The target is a cupin domain protein from Planctomycetaceae, although the sequence used may represent only one domain. Its site combines a β-strand surface, a neighboring loop, a proline-rich C-terminal tail and a helical N-terminal region.

Target sequence: MRIQKLFRTTFYSYCVCWIVVCTTSVAITAEPKVHVKILRSDSLEVLQEGKPTKATMLEVTLDPLAGSPPHRHPGAVSGYVAEGTFEFQVGDGPLQTFKAGDTFFEPAMILHRVGRNPDPEKRTRLIVTMVHPADARQLVIPEPPEKN

Starting minibinder, 79 residues in three helices: QSIDEMQDELDVNIMQMNLYGIARPIRDFMRANGASEEQLEDYDDFLDEVEELFEKYQGVDQIEAAEEEFEELAEELLQ

Folding the sequences together gives this model.
Amino acid sequence: MRIQKLFRTTFYSYCVCWIVVCTTSVAITAEPKVHVKILRSDSLEVLQEGKPTKATMLEVTLDPLAGSPPHRHPGAVSGYVAEGTFEFQVGDGPLQTFKAGDTFFEPAMILHRVGRNPDPEKRTRLIVTMVHPADARQLVIPEPPEKN
Amino acid sequence: QSIDEMQDELDVNIMQMNLYGIARPIRDFMRANGASEEQLEDYDDFLDEVEELFEKYQGVDQIEAAEEEFEELAEELLQ
């Protein structure tokens, strides 16, 4: 079966065209809604499983109504809500709503299911610190869609 | 590794995460609207190729090359 025949159905071709539009450089870069900036990263003298570690501090800014898709982190994350409202869920835990001044925690490799700014007008700003292996290649590990 | 290099890798990680965030609802929509198992398999194979693409290109300075390769994969899927 040729791929062209699979995509000639009106419906299936529509879905695939939507993927292309949403994932092209224009779609990917035109509306970044979650901004993540590394503020500092420091080597630690503590080993994790025989490997050097770092503490990396990040500023996360969520535009109104923005959220991150499901993901994991290679190290534990301690977070602080500097500004705004933050909806938060990890693992099989409850959906929580935090406000400025609140803190939160993500164990290493737990599934971060919800990280969202529910406010339609005001931004959310988080300060987080992750303690992770120094050789980690992905500080954000995207959760692929389930197959089957 | 410099902070700028770490930032570049992180930016690519976030692009891949955003792609997965879009891809999952689309797959669910396809299934709910009668996509065959073969069509879902072809879609999953496409996503696997895109995942390999993001593993290959891990810096913002490589983003144009990654975009070109993504467009080629998408065109093959749409044929």

All structures and binding outcomes here were computed, not measured.

At the start, binder helix 1 laid Ile3, Met6 and Leu10 against target Ile38, and set Met17 between the target's Ser68–His71 loop and its tail. Binder helices 2 and 3 made further contacts. Each design introduced two swaps into the baseline, the best binder up to that point.

## Design 1: positions 33 and 79

The Asn33→Phe + Gln79→Asn variant was predicted to bind about as strongly as the baseline, and was not kept. Asn33, in binder helix 1, had rested on target Phe11, but the larger phenylalanine found no steady partner as the pose shifted. The binder's terminal residue 79 made no lasting contact in either form.

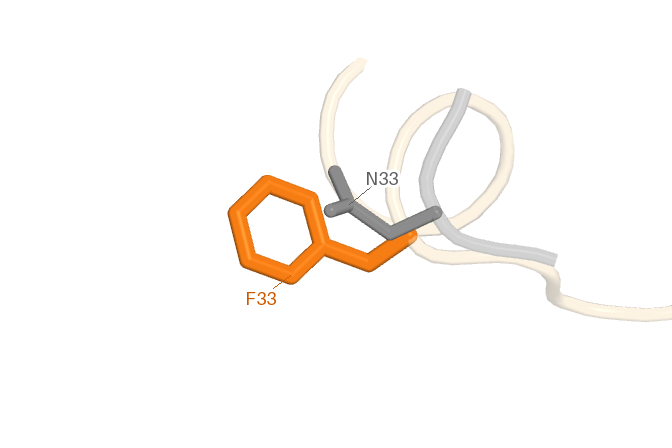
Asn33→Phe, old binder overlaid on the new pose, with the old side chain gray and the new orange; target residues, blue in close-ups, are too distant to appear. Here and below, any dashes link polar atoms that lie close in one sampled model; the text counts only contacts that most of the models share.

## Design 2: positions 18 and 67

Where Asn18→Thr + Glu67→Arg was made, predicted affinity was roughly preserved, and the baseline stayed. Binder position 18, in helix 1, only grazed target Pro69 either way. In helix 3, Arg67 traded glutamate's hydrogen bond to target Ser25 for packing against Thr29, possibly an even exchange.

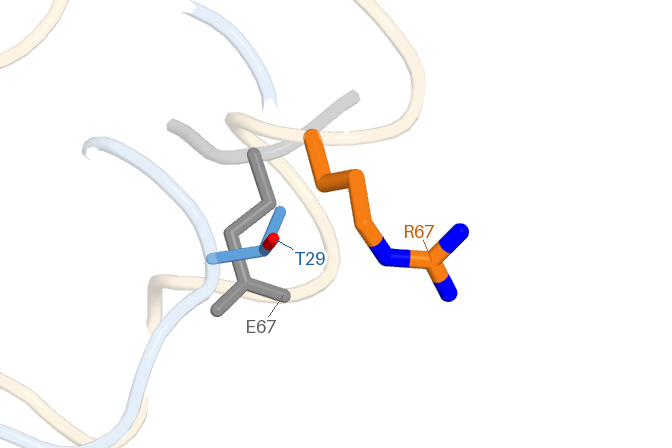
Glu67→Arg beside target Thr29, with the old binder overlaid on the new pose.

## Design 3: positions 20 and 51

Tyr20→Phe + Glu51→Lys was a predicted improvement and became the baseline. In binder helix 1, Tyr20 had lain along target Pro142–Pro145, and phenylalanine retained Pro142 and Pro144. In helix 2, Lys51 reached target Pro144, whereas glutamate had lacked a steady partner. Binder Ala23 and Leu47 also settled onto target Pro145.

Proline rings pack well against aromatic faces and aliphatic chains, so either swap could have helped.

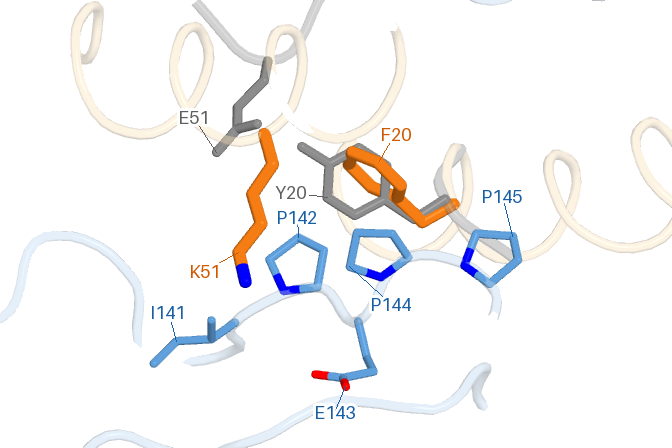
Tyr20→Phe + Glu51→Lys beside target Ile141–Pro145.

## Design 4: positions 3 and 14

The Ile3→Pro + Ile14→Thr variant was predicted to bind less strongly and was dropped. Binder Ile3 had covered target Ile38, Arg40 and Ser41, and proline held none of them. Binder Ile14 had packed against target Val36, while threonine only brushed Val34 and Val36. Both swaps removed hydrophobic bulk from the face of helix 1 that met the strand, a likely cause of the decline.

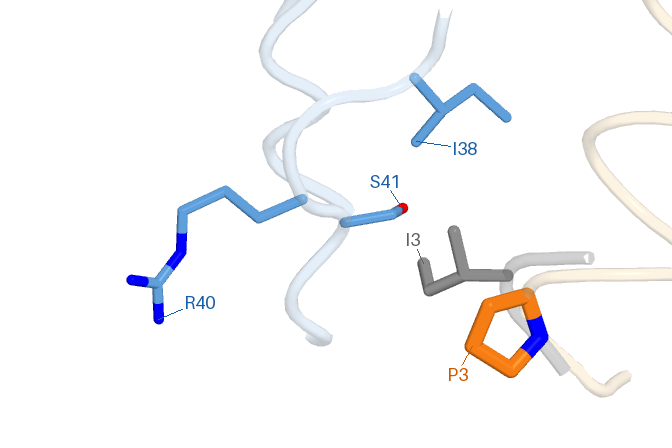
Ile3→Pro beside target Ile38, Arg40 and Ser41.

## Design 5: positions 13 and 29

With Asn13→Ile + Phe29→Tyr, both in helix 1, modelled affinity slipped, so the baseline stood. Isoleucine still packed against target Gln138 and Val140 and added Pro142, but its side chain could not reproduce asparagine's hydrogen bonds to the Leu139 and Val140 backbone. Binder Phe29 had rested on target Ser25 and Val26, whereas tyrosine only skimmed Thr23 and Ser25. Either swap may have been responsible.

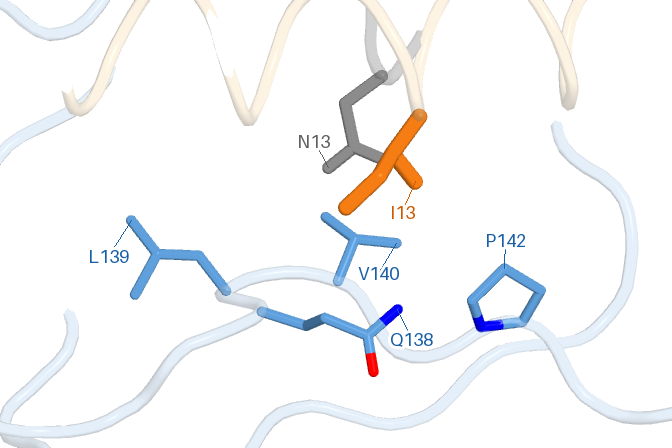
Asn13→Ile beside target Gln138, Leu139, Val140 and Pro142.

## Design 6: positions 7 and 60

Gln7→Leu + Val60→Trp was computed to be a large impairment and was discarded. The variant could not be placed reliably, so only the old contacts offered clues. Gln7, in binder helix 1, had hydrogen-bonded to the backbone of target Val36 and Ile38, which leucine's side chain cannot do. Val60, in helix 3, had lightly touched target Arg2, and tryptophan may have been too bulky there.

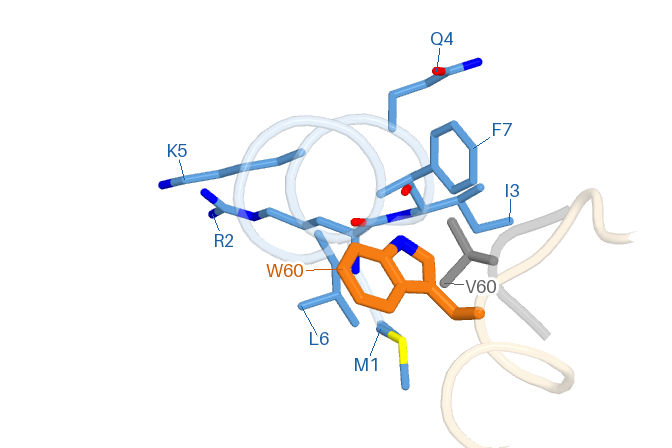
Val60→Trp overlaid on the baseline pose, beside target Met1–Phe7.

## Design 7: positions 44 and 60

The Asp44→Glu + Val60→Glu variant was expected to bind more weakly and was not kept. In binder helix 2, Asp44 had lain against target Lys147. The longer glutamate lost that contact despite its identical charge, and binder Asp48 lost its salt bridge to the same lysine. Glu60 gave up valine's marginal contact with target Arg2. A looser hold on the tail was a plausible cause, though neither swap was tested alone.

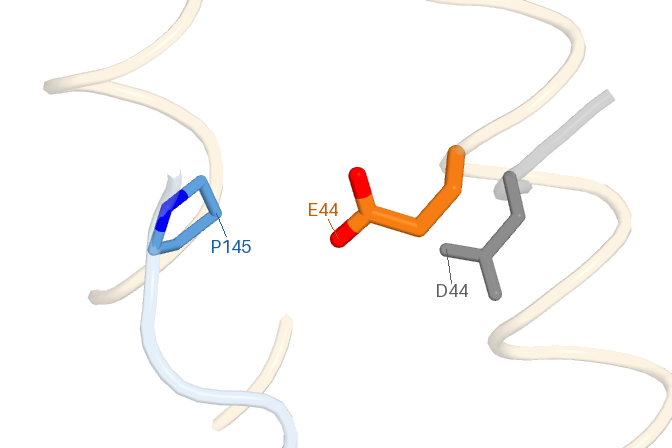
Asp44→Glu near target Pro145, with the old binder overlaid on the new pose.

## Design 8: positions 13 and 19

Where Asn13→Ile + Leu19→Asp was made, predicted affinity fell sharply, and the baseline remained. No dependable pose emerged. Isoleucine again removed the amide that had bonded to the backbone of target Leu139 and Val140. Binder Leu19 had no stable target contact, but aspartate is a poor helix former and may have unsettled helix 1.

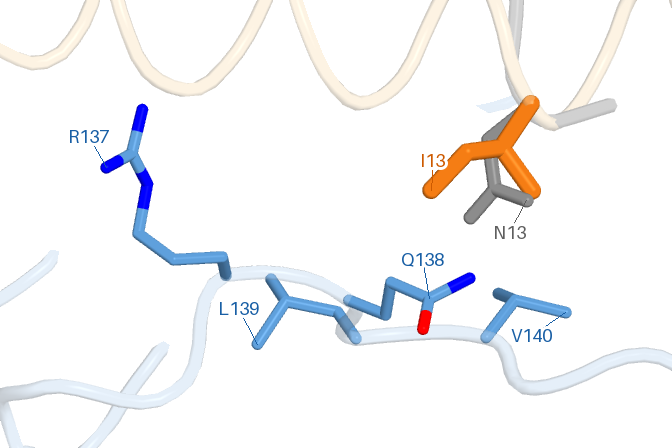
Asn13→Ile beside target Arg137–Val140.

## Design 9: positions 9 and 59

Glu9→Gln + Gly59→Leu was predicted to be a severe impairment and was dropped. Neither original residue had steadily engaged the target; afterwards Gln9, in helix 1, merely grazed target Arg137, and Leu59 stayed unengaged. The pose moved, separating binder Ile3 from target Ser41 and breaking binder Asn13's bonds to the target backbone. Direct contacts did not explain the result, but the binder loop at position 59 may have needed glycine's flexibility.

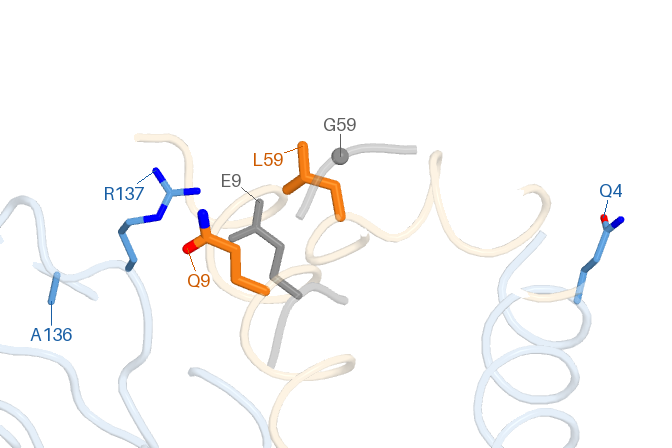
Glu9→Gln + Gly59→Leu with target Gln4, Ala136 and Arg137.

## Design 10: positions 11 and 21

The Asp11→Phe + Gly21→Phe variant was predicted to bind far less strongly and was set aside. In binder helix 1, Asp11 had just reached target Val36, and Gly21 had just reached target Pro69. A ring in place of glycine may have crowded that target loop, but the variant's pose was too uncertain to confirm this.

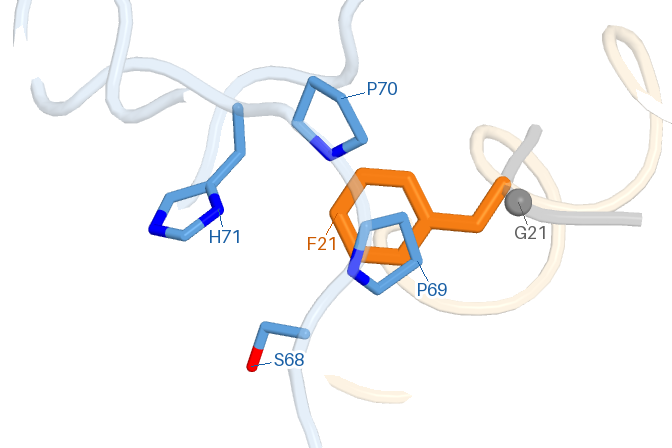
Gly21→Phe overlaid on the baseline pose, beside target Ser68–His71.

## Design 11: positions 22 and 72

With Ile22→Lys + Glu72→Arg, computed affinity climbed steeply, and this design became the baseline. Neither position, in helices 1 and 3 respectively, held a steady target contact before or after, so direct contacts did not explain the gain.

In the shifted pose, binder Leu10 met target Val140, and binder Gln16 and Met17 met target Pro142. Binder Asn13 lost its bonds to the target backbone, and binder Ala23 drew back from target Pro145. The swaps may have acted indirectly by favoring this seating.

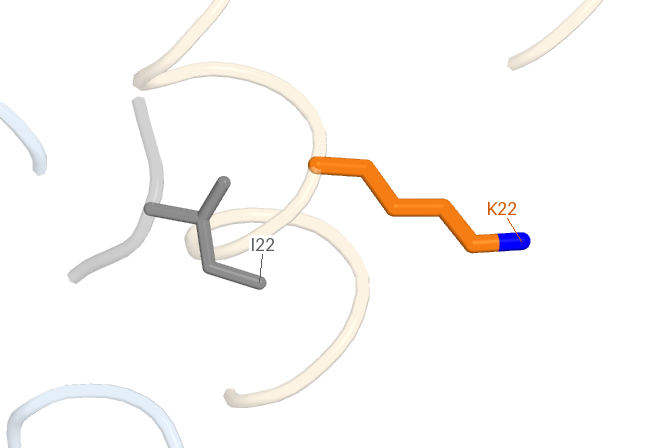
Ile22→Lys, old binder overlaid on the new pose, with no target residue near enough to draw.

## Design 12: positions 13 and 27

Asn13→Gln + Arg27→Gln was a predicted wash and was not carried forward. In helix 1, Gln13 kept asparagine's packing and added hydrogen bonds to the backbone of target Arg137, Leu139 and Val140. Gln27 retained arginine's bond to the target Glu146 backbone, lost the packing there and bonded to Asn148. The new bonds may only have repaid the cost of removing polar groups from water.

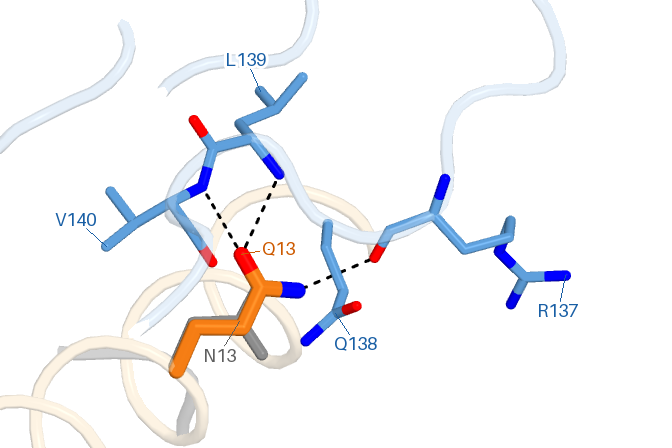
Asn13→Gln beside target Arg137–Val140.

## Design 13: positions 29 and 39

The Phe29→Leu + Gln39→Glu variant was expected to bind about as strongly, leaving the baseline in place. Binder Phe29 had nestled against target Phe7, Thr10 and Phe11, while the smaller leucine reached only Phe7. In helix 2, Glu39 packed against target Arg2, replacing glutamine's faint contact with target Ile3. Either the ring was dispensable or the second swap offset its loss.

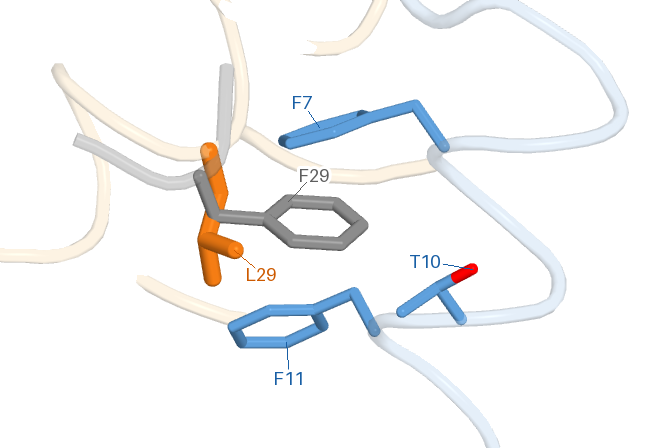
Phe29→Leu beside target Phe7, Thr10 and Phe11.

## Design 14: positions 23 and 34

Where Ala23→Met + Gly34→Tyr was made, expected affinity held roughly level, and neither swap was kept. In helix 1, methionine packed against target Pro145, which alanine had only brushed. Binder loop position 34 stayed without a steady partner. Extra bulk beside the tail brought no evident benefit in this pairing.

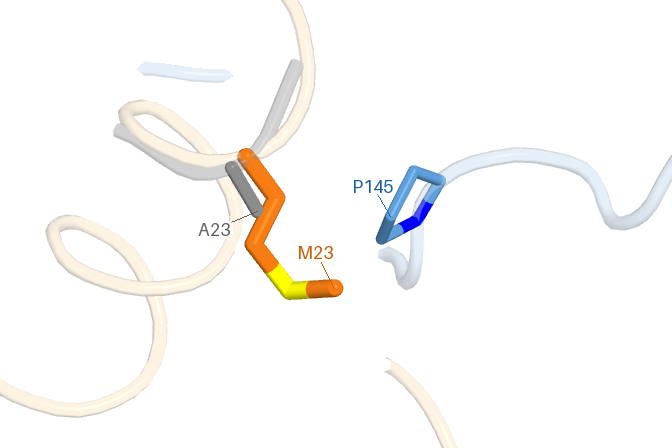
Ala23→Met beside target Pro145.

## Design 15: positions 20 and 29

Phe20→Arg + Phe29→Leu was a predicted impairment, so the baseline stood. Binder Phe20 had spanned target Pro142–Pro145; arginine kept the prolines but lost Glu143. Leu29 left target Phe7, Thr10 and Phe11 for Tyr14. Because Leu29 had been tolerated in design 13, albeit with another partner, Arg20 was the likelier cause, perhaps fitting the prolines less well than a flat, nonpolar ring.

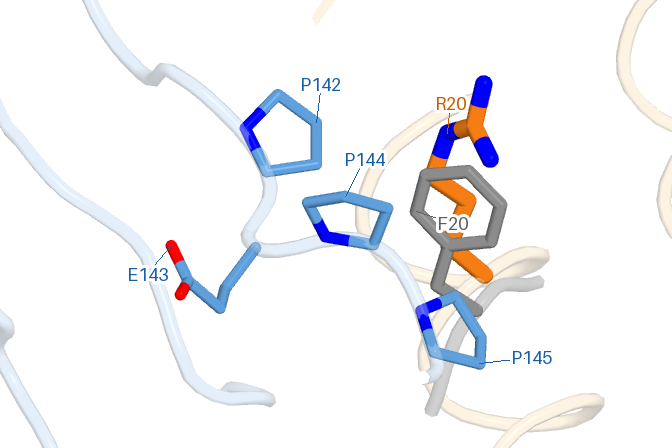
Phe20→Arg beside target Pro142–Pro145.

## Design 16: positions 20 and 77

The Phe20→Lys + Leu77→His variant was predicted to bind much more weakly and was discarded. Of the target's Pro142–Pro145 stretch, lysine retained only Pro142, again suggesting that a flexible, charged chain substituted poorly for the ring. Binder position 77, in helix 3, had no lasting target contact either way, although histidine could have disturbed the binder's own packing.

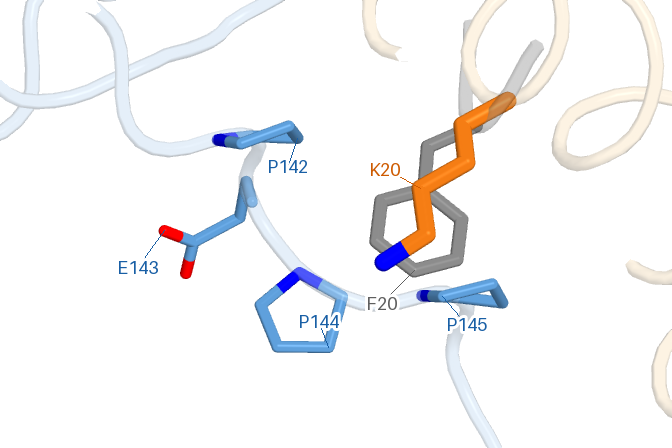
Phe20→Lys beside target Pro142–Pro145.

## The binder and its interface

Design 11 was the best overall, carrying Tyr20→Phe + Ile22→Lys + Glu51→Lys + Glu72→Arg. It was predicted to bind far better than the start, with a confidently modelled interface.

Final sequence: QSIDEMQDELDVNIMQMNLFGKARPIRDFMRANGASEEQLEDYDDFLDEVKELFEKYQGVDQIEAAEEEFERLAEELLQ

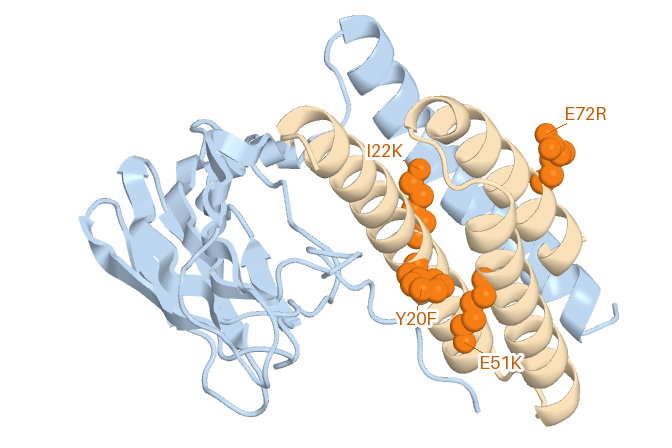
The whole final complex, with the target pale blue, the binder pale orange and side chains that differ from the start as orange spheres.

The predictions favored an interface carried by binder helix 1, although paired swaps left individual contributions uncertain. Along the target's Val36–Ser41 strand, that meant hydrophobic side chains at binder positions 3, 6, 10 and 14, with Gln7 bonding to the target backbone. Binder Met17 bridged the target's loop and tail, and an aromatic ring at binder position 20 suited the tail's prolines. In binder helix 2, Leu47 covered target Pro145, while Asp44 and Asp48 met target Lys147.

Binder position 13 accepted either asparagine or glutamine, but its hydrogen bonds did not track predicted affinity: they vanished in design 11 and returned in the lower-ranked designs 15 and 16. Binder position 29 appeared to tolerate phenylalanine or leucine beside the target's N-terminal helix. Lys22 and Arg72 were favored as a pair despite lacking steady target contacts.

The predictions disfavored designs with proline at binder position 3 and threonine at 14, aliphatic replacements at 7 or 13, a positive charge at 20, or glutamate at 44 and 60. Designs that put bulky residues in place of binder Gly21 or Gly59, or aspartate in place of Leu19, also fared poorly, so little contact with the target was no guarantee that a position was free to change.